Scientist: The target is iron-regulated protein A from Bacteroidota, with the sequence: MKLKITMLGLALTAIAFTGCKKDDDETTTTTTVTNEKVVLDFADYIAHYAYSDLAGETTDLYTKIAAFNAAPDDTKLQACKDSWKASRLVWEKTESFLFGPVATDNIDPRIDTWPVNFNDLEIILANGQPFTASYIDGLDDALKGFHPIEYLLFGQDGDKTAAQFTPRQFEYLEALALNLKTLTGDLATGWDPQNNSSYYHEFQSAGNGSANYPTLLSAYEEMVNAMAGICDEVANRKISEPFVAQNPELEESPFAKNSITDFTNNIRGVEAVYLGNIGNDAAGLEDIVRKHNLSLDSNIKTKINNAKTALGNITVPFGEAIFSQPIQVQNAIDAINELKTVLETDLMDFVQLHVD

The starting minibinder is: ELKLGVFPSLEDAVDAAHKLFPEVGRDDIERALRGNVEAAAELLEDYVYQVLLFPSGSAIARAQKGKYELLLVFRPDGSVVAIEPRNKYYR

Folding the sequences together gives this model.
């Protein structure tokens, strides 16, 4: 069964506790949500939840890759491809909050660098070097993480079969998957409430002893800046670089043909942080905005939906769309930049006015 | 300032690259933009942090100096696209 039990298990545990608070949360938010609760709930129900989920997904990916390597067939390869996409879905949402361990430990480029360095990848495959954990972790970022794994699983044209794997490709693939699992496990540890030195505690203590967040406002500013930051990256790097260059080889997920899904999940991550809902219904920025400025709340939601709609109007793989759907690609850039602008101006001004 | 990655002339592309890397001579920039990714990587050696070759025969070089970043895309037909990434392409 391909149903993701880890998501169900985590959600069921959180839902059991939120069942008691369901009576008061989203339906009564105007009077019960404090400025502090948004920060507490971000650490607990957004960052901790999402990185735990990501670590579970990349563990599943590693397990499926190990099983595929042990007894290769196209059914097991398809399970690896599906697990890769499931892991991407969670990672893309977490890009809406690229602060803390993901930034300070430089994990983002170590797991999510593209384009793949094909020449050096072929040299690595041709050589007999053992794929130790330290060797893989020491590779240039374009030779490890999600996108070299994507290349090995899907192939150049997305149609790779189990029979096309060499023994060396099996070894590299498994070692890469272990590195990805390890690094995403470190992200989960970095936001684990059971880890006394985790970033979870630094964020939750904003304005109350945090070295990184001397005021509650500084935590809000970090959240809003991160939301605007992923919008900027999607519109002005991920979409614009291959589009302006007219070069599909600059595309983020070309092998799986997953780039439009990646971009859409980045925007869903922004939505999740705003709403306070990535897998569980919690307090979000929305609850504070709705106390003071319903027009701003409506505009943010409109810009989020416009961005998702504009991405949905791209109806072919992104690498093709930069040639065949240039109007739709430009509309997506424009819609995401409109969302970015509302976040970095109106929402930022709002939190600076209303959060002490 | 919005900067597009495609310029109407080689002179305009040289002007844009020189603005980003003013200590690199204009003649050297022009030679790199007329040449290939290896020539660009040699010229911008201290600032280049990525050089990639693609199966199509295209190639890229990424260079960074402080807050300034330049992406050079070398097409198989010998043409070059110069892009100033991030907010520089936003309107």
């Amino acid at each position: 069964m391909k149903l993701k039990i880890t998501m169900l298990g985590l959600a069921l545990t959180a839902i059991a506790f939120t069942g008691c608070k369901k009576d008061d949360d989203e339906t009564t938010t105007t009077t019960t949500v404090t400025n502090e609760k948004v920060v507490l709930d971000f650490a607990d129900y957004i960052a901790h939840y999402a990185y735990s989920d990501l670590a579970g997904e990349t563990t599943d990916l590693y397990t499926k890759i190990a099983a595929f390597n042990a007894a290769p067939d196209d059914t097991k390869l398809q399970a690896c491809k599906d697990s890769w996409k499931a892991s991407r879905l969670v990672w893309e949402k977490t890009e809406s909050f690229l602060f803390g361990p993901v930034a300070t430990d430089n994990i983002d480029p170590r797991i999510d660098t593209w384009p793949v360095n094909f020449n050096d990848l072929e040299i690595i495959l041709a050589n007999g070097q053992p794929f130790t954990a330290s060797y893989i972790d020491g590779l240039d970022d374009a030779l490890k993480g999600f996108h070299p794994i994507e290349y090995l699983l899907f192939g150049q044209d997305g149609d790779k079969t189990a029979a096309q794997f060499t023994p060396r490709q099996f070894e590299y693939l498994e070692a890469l998957a272990l590195n990805l699992k390890t690094l995403t496990g470190d992200l989960a540890t970095g936001w684990d409430p059971q880890n006394n030195s985790s970033y979870y505690h630094e964020f939750q203590s904003a304005g109350n002893g945090s070295a990184n967040y001397p005021t509650l406002l500084s935590a809000y500013e970090e959240m809003v800046n991160a939301m605007a930051g992923i919008c900027d990256e999607v519109a002005n790097r991920k979409i614009s670089e291959p589009f302006v260059a007219q070069n599909p080889e600059l595309e983020e997920s070309p092998f799986a043909k997953n780039s439009i899904t990646d971009f859409t999940n980045n925007i869903r991550g922004v939505e999740a942080v705003y709403l306070g809902n990535i897998g569980n219904d919690a307090a979000g920025l929305e609850d504070i905005v709705r106390k003071h400025n319903l027009s701003l709340d409506s505009n943010i939601k409109t810009k989020i939906n416009n961005a998702k709609t504009a991405l949905g109007n791209i109806t072919v793989p992104f690498g093709e769309a930069i040639f065949s759907q240039p109007i739709q690609v430009q509309n997506a850039i424009d819609a995401i930049n409109e969302l970015k602008t509302v976040l970095e101006t109106d929402l930022m001004d709002f939190v600076q006015l209303h959060v002490d | 300032e919005l900067k597009l990655g495609v310029f109407p002339s080689l002179e305009d592309a040289v002007d844009a690259a020189h603005k980003l890397f003013p200590e690199v001579g204009r003649d050297d920039i022009e030679r790199a933009l007329r040449g290939n990714v290896e020539a660009a990587a040699e010229l911008l050696e201290d600032y280049v942090y990525q050089v990639l070759l693609f199966p199509s025969g295209s190639a890229i070089a990424r260079a960074q100096k402080g807050k300034y970043e330049l992406l050079l895309v070398f097409r198989p037909d010998g043409s070059v696209v110069a892009i100033e990434p991030r907010n520089k392409y936003y309107r």

Colleague: All the structures and binding changes here come from a model's predictions, not from measurements.

Scientist: What happens when the binder gets Gln50Pro and Phe54Trp?

Colleague: That mutant is predicted to weaken binding greatly. Both positions are on the binder's second strand, where Gln50 grazes the target's Trp114 and Pro115, and Phe54 nestles against its Pro115, Phe118, Glu249 and Leu250. The mutant has no reliable placement. Proline may disrupt the strand, or tryptophan may be too bulky.

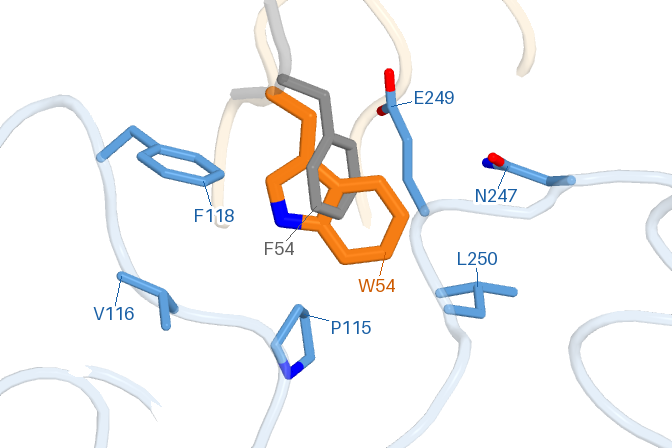
Phe54Trp near the target's Pro115, Phe118, Glu249 and Leu250, with the old side chain gray, the new one orange and target residues blue. The close-ups each come from a single predicted structure, whose polar contacts are dashed; the text counts only contacts that most of the models share.

Scientist: How about Phe54Val with Glu69Gly?

Colleague: Affinity is expected to fall sharply, and the docking becomes uncertain. Valine offers less surface than the ring, while glycine removes the salt bridge from Glu69, on the binder's fourth strand, to the target's Arg237. Either loss could be responsible.

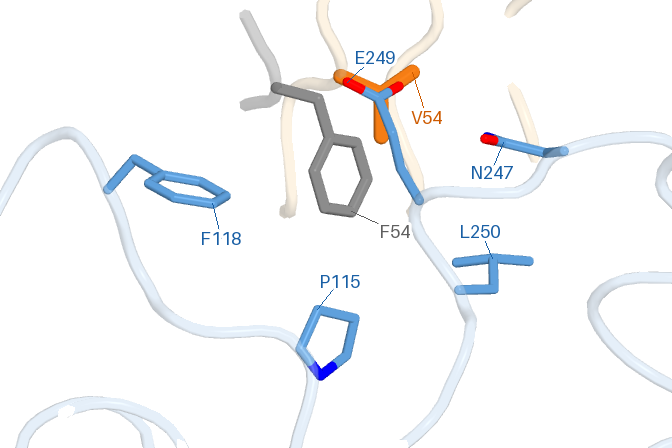
Phe54Val, laid onto the parent's pose, near the target's Pro115, Phe118 and Leu250.

Scientist: And Arg62Lys with Val73Thr?

Colleague: The pair is predicted to weaken binding severely. In the parent, Arg62 on the third strand forms a salt bridge with the target's Glu241, despite the like-charged Arg237 nearby. Val73 on the fourth strand rests against the target's Ala245. The mutant's position is unresolved, but the shorter lysine may bridge less well, or threonine's hydroxyl may suit a nonpolar contact poorly.

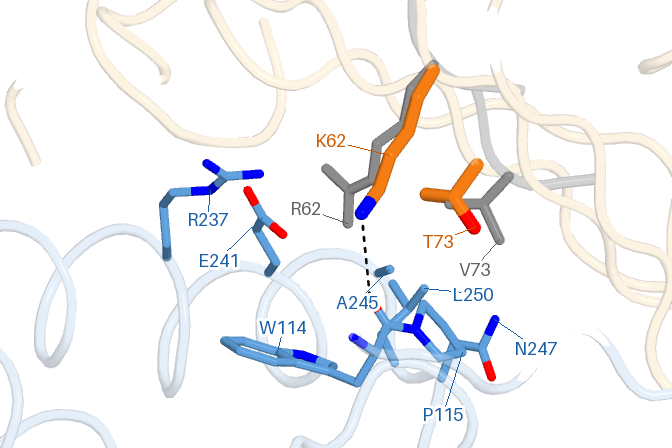
Val73Thr and Arg62Lys with the target's Arg237, Glu241 and Ala245.

Scientist: What does Phe54His do alone?

Colleague: It is expected to reduce affinity greatly, leaving no dependable binding arrangement. Histidine keeps a flat ring but is smaller and more polar. I infer that the target's patch around Pro115 and Leu250 needs a well-fitting hydrophobic group, and that a ring is not enough.

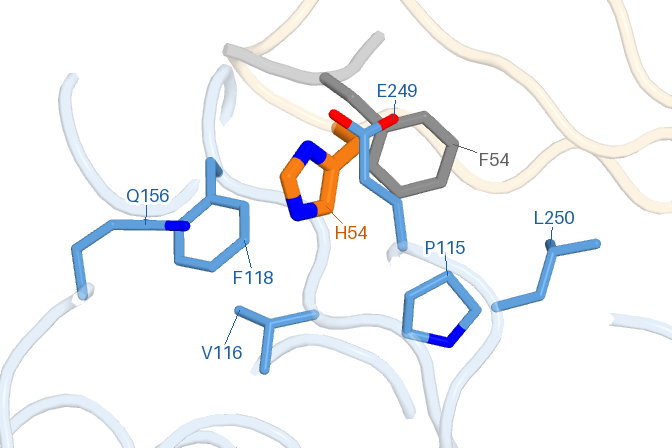
Phe54His beside the target's Pro115, Phe118, Glu249 and Leu250.

Scientist: What about Leu52Asn and Arg62Phe?

Colleague: Together they are predicted to weaken binding. The parent's Leu52, on the second strand, lies against the target's Pro115 and Asn117. Asparagine makes that position polar, and phenylalanine cannot replace the salt bridge to the target's Glu241. Neither change can be singled out, and the new contacts are uncertain.

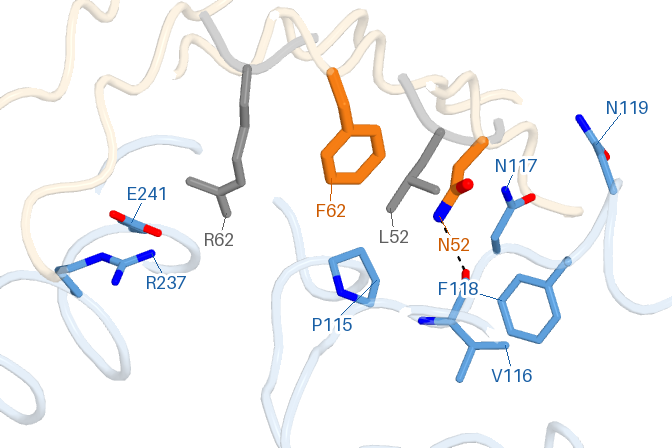
Leu52Asn and Arg62Phe near the target's Pro115, Asn117, Arg237 and Glu241.

Scientist: Suppose the binder has Phe54Asn and Tyr90Asn.

Colleague: Lower affinity is expected, again without a trustworthy docking. Tyr90, in the binder's terminal loop, makes no consistent target contact in the parent. Putting a small polar amide in place of Phe54's hydrophobic ring is therefore the likelier cause, though it isn't isolated here.

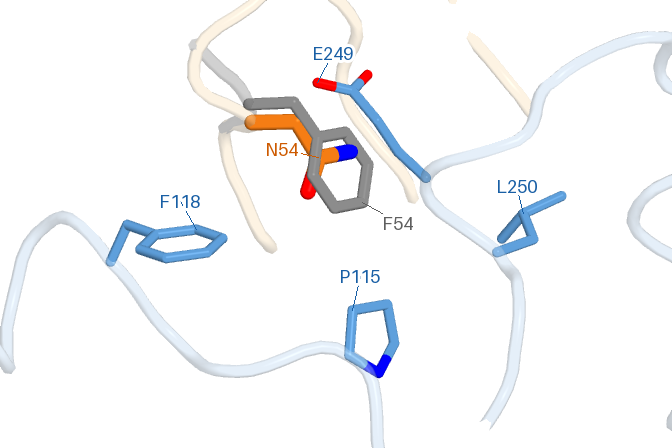
Phe54Asn with the target's Pro115, Phe118, Glu249 and Leu250.

Scientist: And Phe54Lys by itself?

Colleague: This change is predicted to weaken binding drastically. Lysine could in principle pair with the target's Glu249, but no settled complex emerges. A flexible, charged chain presumably cannot cover the nonpolar patch as phenylalanine does.

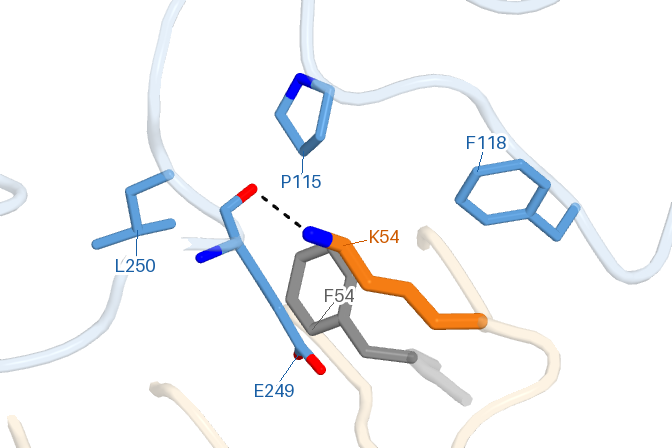
Phe54Lys near the target's Pro115, Phe118, Glu249 and Leu250.

Scientist: How does Val73Phe with Tyr90Leu fare?

Colleague: It is expected to reduce affinity. The binder's compact Val73 meets the target's Ala245, where a phenyl ring may not fit, whereas Tyr90 has no regular contact to lose. Crowding is only a guess, since the mutant can't be placed with confidence. The starting design remains the parent.

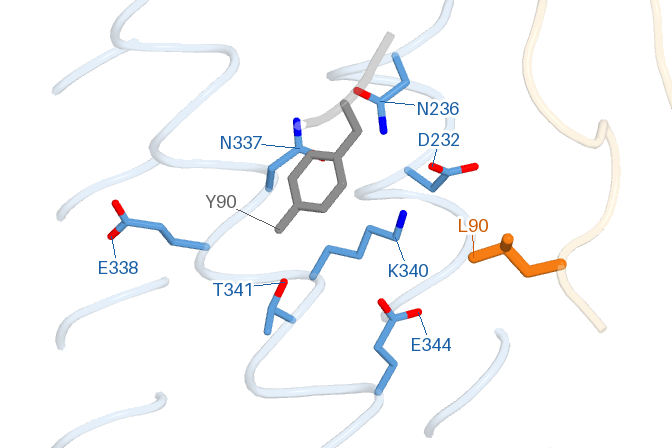
Tyr90Leu, laid onto the parent's pose, near the target's Asp232, Lys340 and Glu344.

Scientist: What comes of Arg86Glu and Tyr89Leu?

Colleague: These are predicted to strengthen binding, so this mutant becomes the parent. Arg86, on the fifth strand, only brushes the target's Asp232 and Asn236, and the loop residue Tyr89 has no lasting contact. Neither replacement holds on to the target. Elsewhere, though, the binder's Val6 now meets the target's Val244, and its Tyr90 meets Gly229 on the target, so the benefit may be indirect.

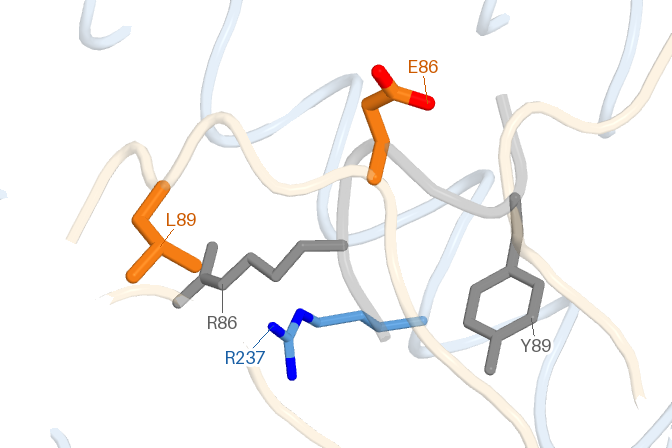
Tyr89Leu and Arg86Glu near the target's Arg237, with the old binder laid onto the new pose.

Scientist: From there, what about Glu69Gln and Tyr90Gln?

Colleague: Affinity is expected to stay about the same, and the parent is kept. Gln69 trades the salt bridge with the target's Arg237 for a hydrogen bond. Tyr90 in this parent lies over the target's Ala228, Gly229 and Asp232 and hydrogen-bonds to its Glu344, all of which Gln90 gives up. A new salt bridge from the binder's Arg91 to the target's Asp108 may compensate.

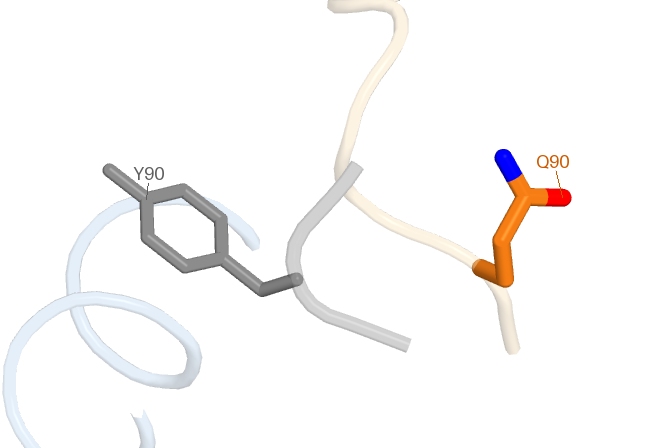
Tyr90Gln, with the old binder laid onto the new pose and no target residue close enough to draw.

Scientist: What does Ser58Arg do?

Colleague: The prediction is much weaker binding. Ser58, on the binder's third strand, hydrogen-bonds to the target's Asn247 and Glu249. With arginine, the binder's placement becomes unreliable. Although its charge complements the glutamate, it is probably too long for a spot where a short hydroxyl reaches both partners.

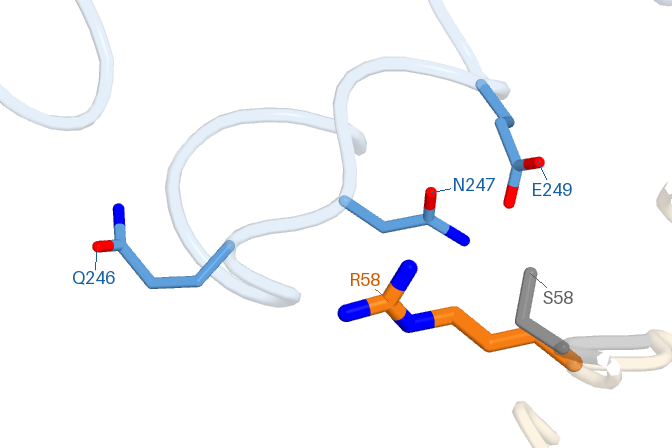
Ser58Arg beside the target's Gln246, Asn247 and Glu249.

Scientist: And Ser56His?

Colleague: It probably reduces predicted affinity, though that is less certain. The binder's Ser56 sits in a loop and hydrogen-bonds to the target's Glu249. Histidine merely leans against that glutamate, so the lost hydrogen bond is a plausible cost. The serine stays.

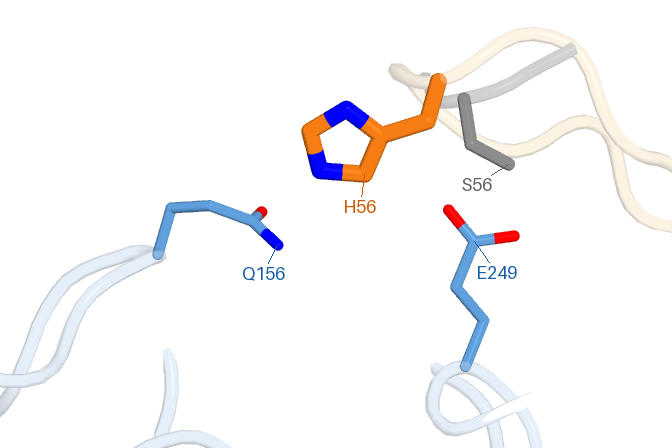
Ser56His near the target's Gln156 and Glu249.

Scientist: How does Pro85His turn out?

Colleague: It is predicted to strengthen binding greatly, and it is carried forward. Pro85, on the binder's fifth strand, rests against the target's Arg237. Histidine keeps that contact and adds a hydrogen bond to the target's Glu241, which proline cannot donate. That bond likely contributes to the gain, which comes even as the binder's Tyr90 loses touch with the target's Gly229.

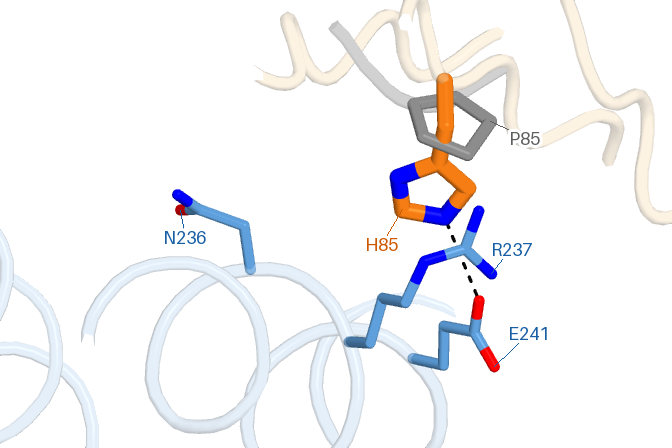
Pro85His with the target's Asn236, Arg237 and Glu241.

Scientist: What about Pro8Lys with Glu86Arg?

Colleague: The pair is expected to enhance affinity, giving a new parent. In a binder loop, Lys8 just reaches the target's Val244, where proline had no stable contact. Position 86 returns to arginine and stays without a regular partner. The binder's Asn87 gains a hydrogen bond to the target's Arg237, but its Glu69 comes near the target's like-charged Glu241. These contacts don't clearly explain the gain.

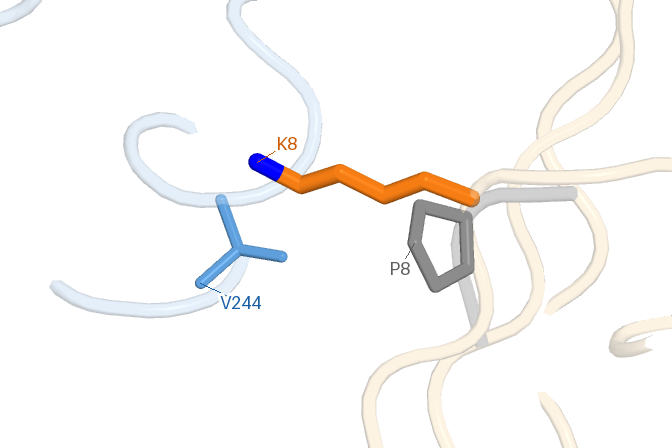
Pro8Lys near the target's Val244.

Scientist: And Ile60Trp with Arg91Met?

Colleague: This mutant is predicted to weaken binding considerably. Ile60, on the third strand, touches the target's Leu250, and tryptophan extends to its Pro115 as well. At the binder's tip, Met91 skims the target's Glu222, where arginine had no persistent contact. The whole binder shifts, so its Leu2, Leu4 and Val81 reach the target's Asn236, Val244 and Ala245, respectively. However, its Val6 leaves the target's Val244, and its Ser58 loses both hydrogen bonds. The bulky tryptophan may be pushing it out of register, though the changes aren't separated.

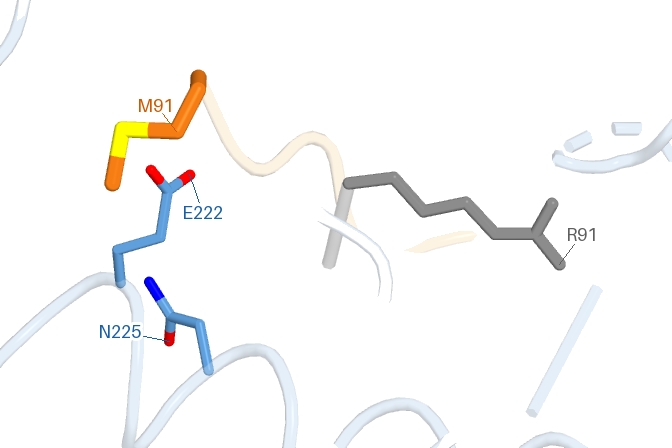
Arg91Met near the target's Glu222 and Asn225, with the old binder laid onto the new pose.

Scientist: Which design is best overall?

Colleague: The one carrying Pro8Lys, Pro85His and Tyr89Leu, with Arg86 restored. It has a confidently modelled interface and is predicted to bind far more strongly than the start. Its sequence is: ELKLGVFKSLEDAVDAAHKLFPEVGRDDIERALRGNVEAAAELLEDYVYQVLLFPSGSAIARAQKGKYELLLVFRPDGSVVAIEHRNKLYR

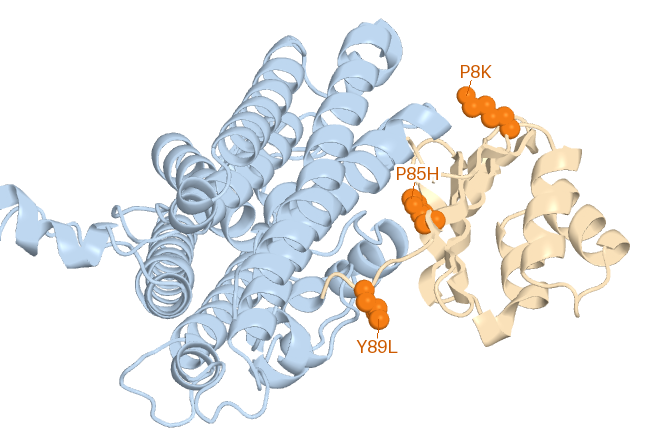
The final complex, with the target pale blue, the binder pale orange and side chains that differ from the start as orange spheres.

Scientist: So what does this target want from a binder?

Colleague: The predictions favor hydrophobic side chains of the right size on the binder's strands. Phe54 covers the target's Pro115 and Leu250, flanked by Leu52 and Ile60. The binder's Val6, Val73 and Ile83 meet the target's Val244 and Ala245.

They also favor well-placed polar partners. Small hydroxyls at binder positions 56 and 58 serve the target's Glu249, with Ser58 also reaching its Asn247. The binder's His85 hydrogen-bonds to the target's Glu241, and its Arg62 forms a salt bridge with the same residue. The target's Arg237 pairs with the binder's Glu69 and Asn87, although glutamine at 69 is tolerated alongside Tyr90Gln.

What they disfavor most clearly is a polar or charged side chain at binder position 54 and a long one at 58. Extra bulk at 56, 60 or 73 and replacements for Leu52 or Arg62 also look risky, although that evidence is tentative or comes from paired changes.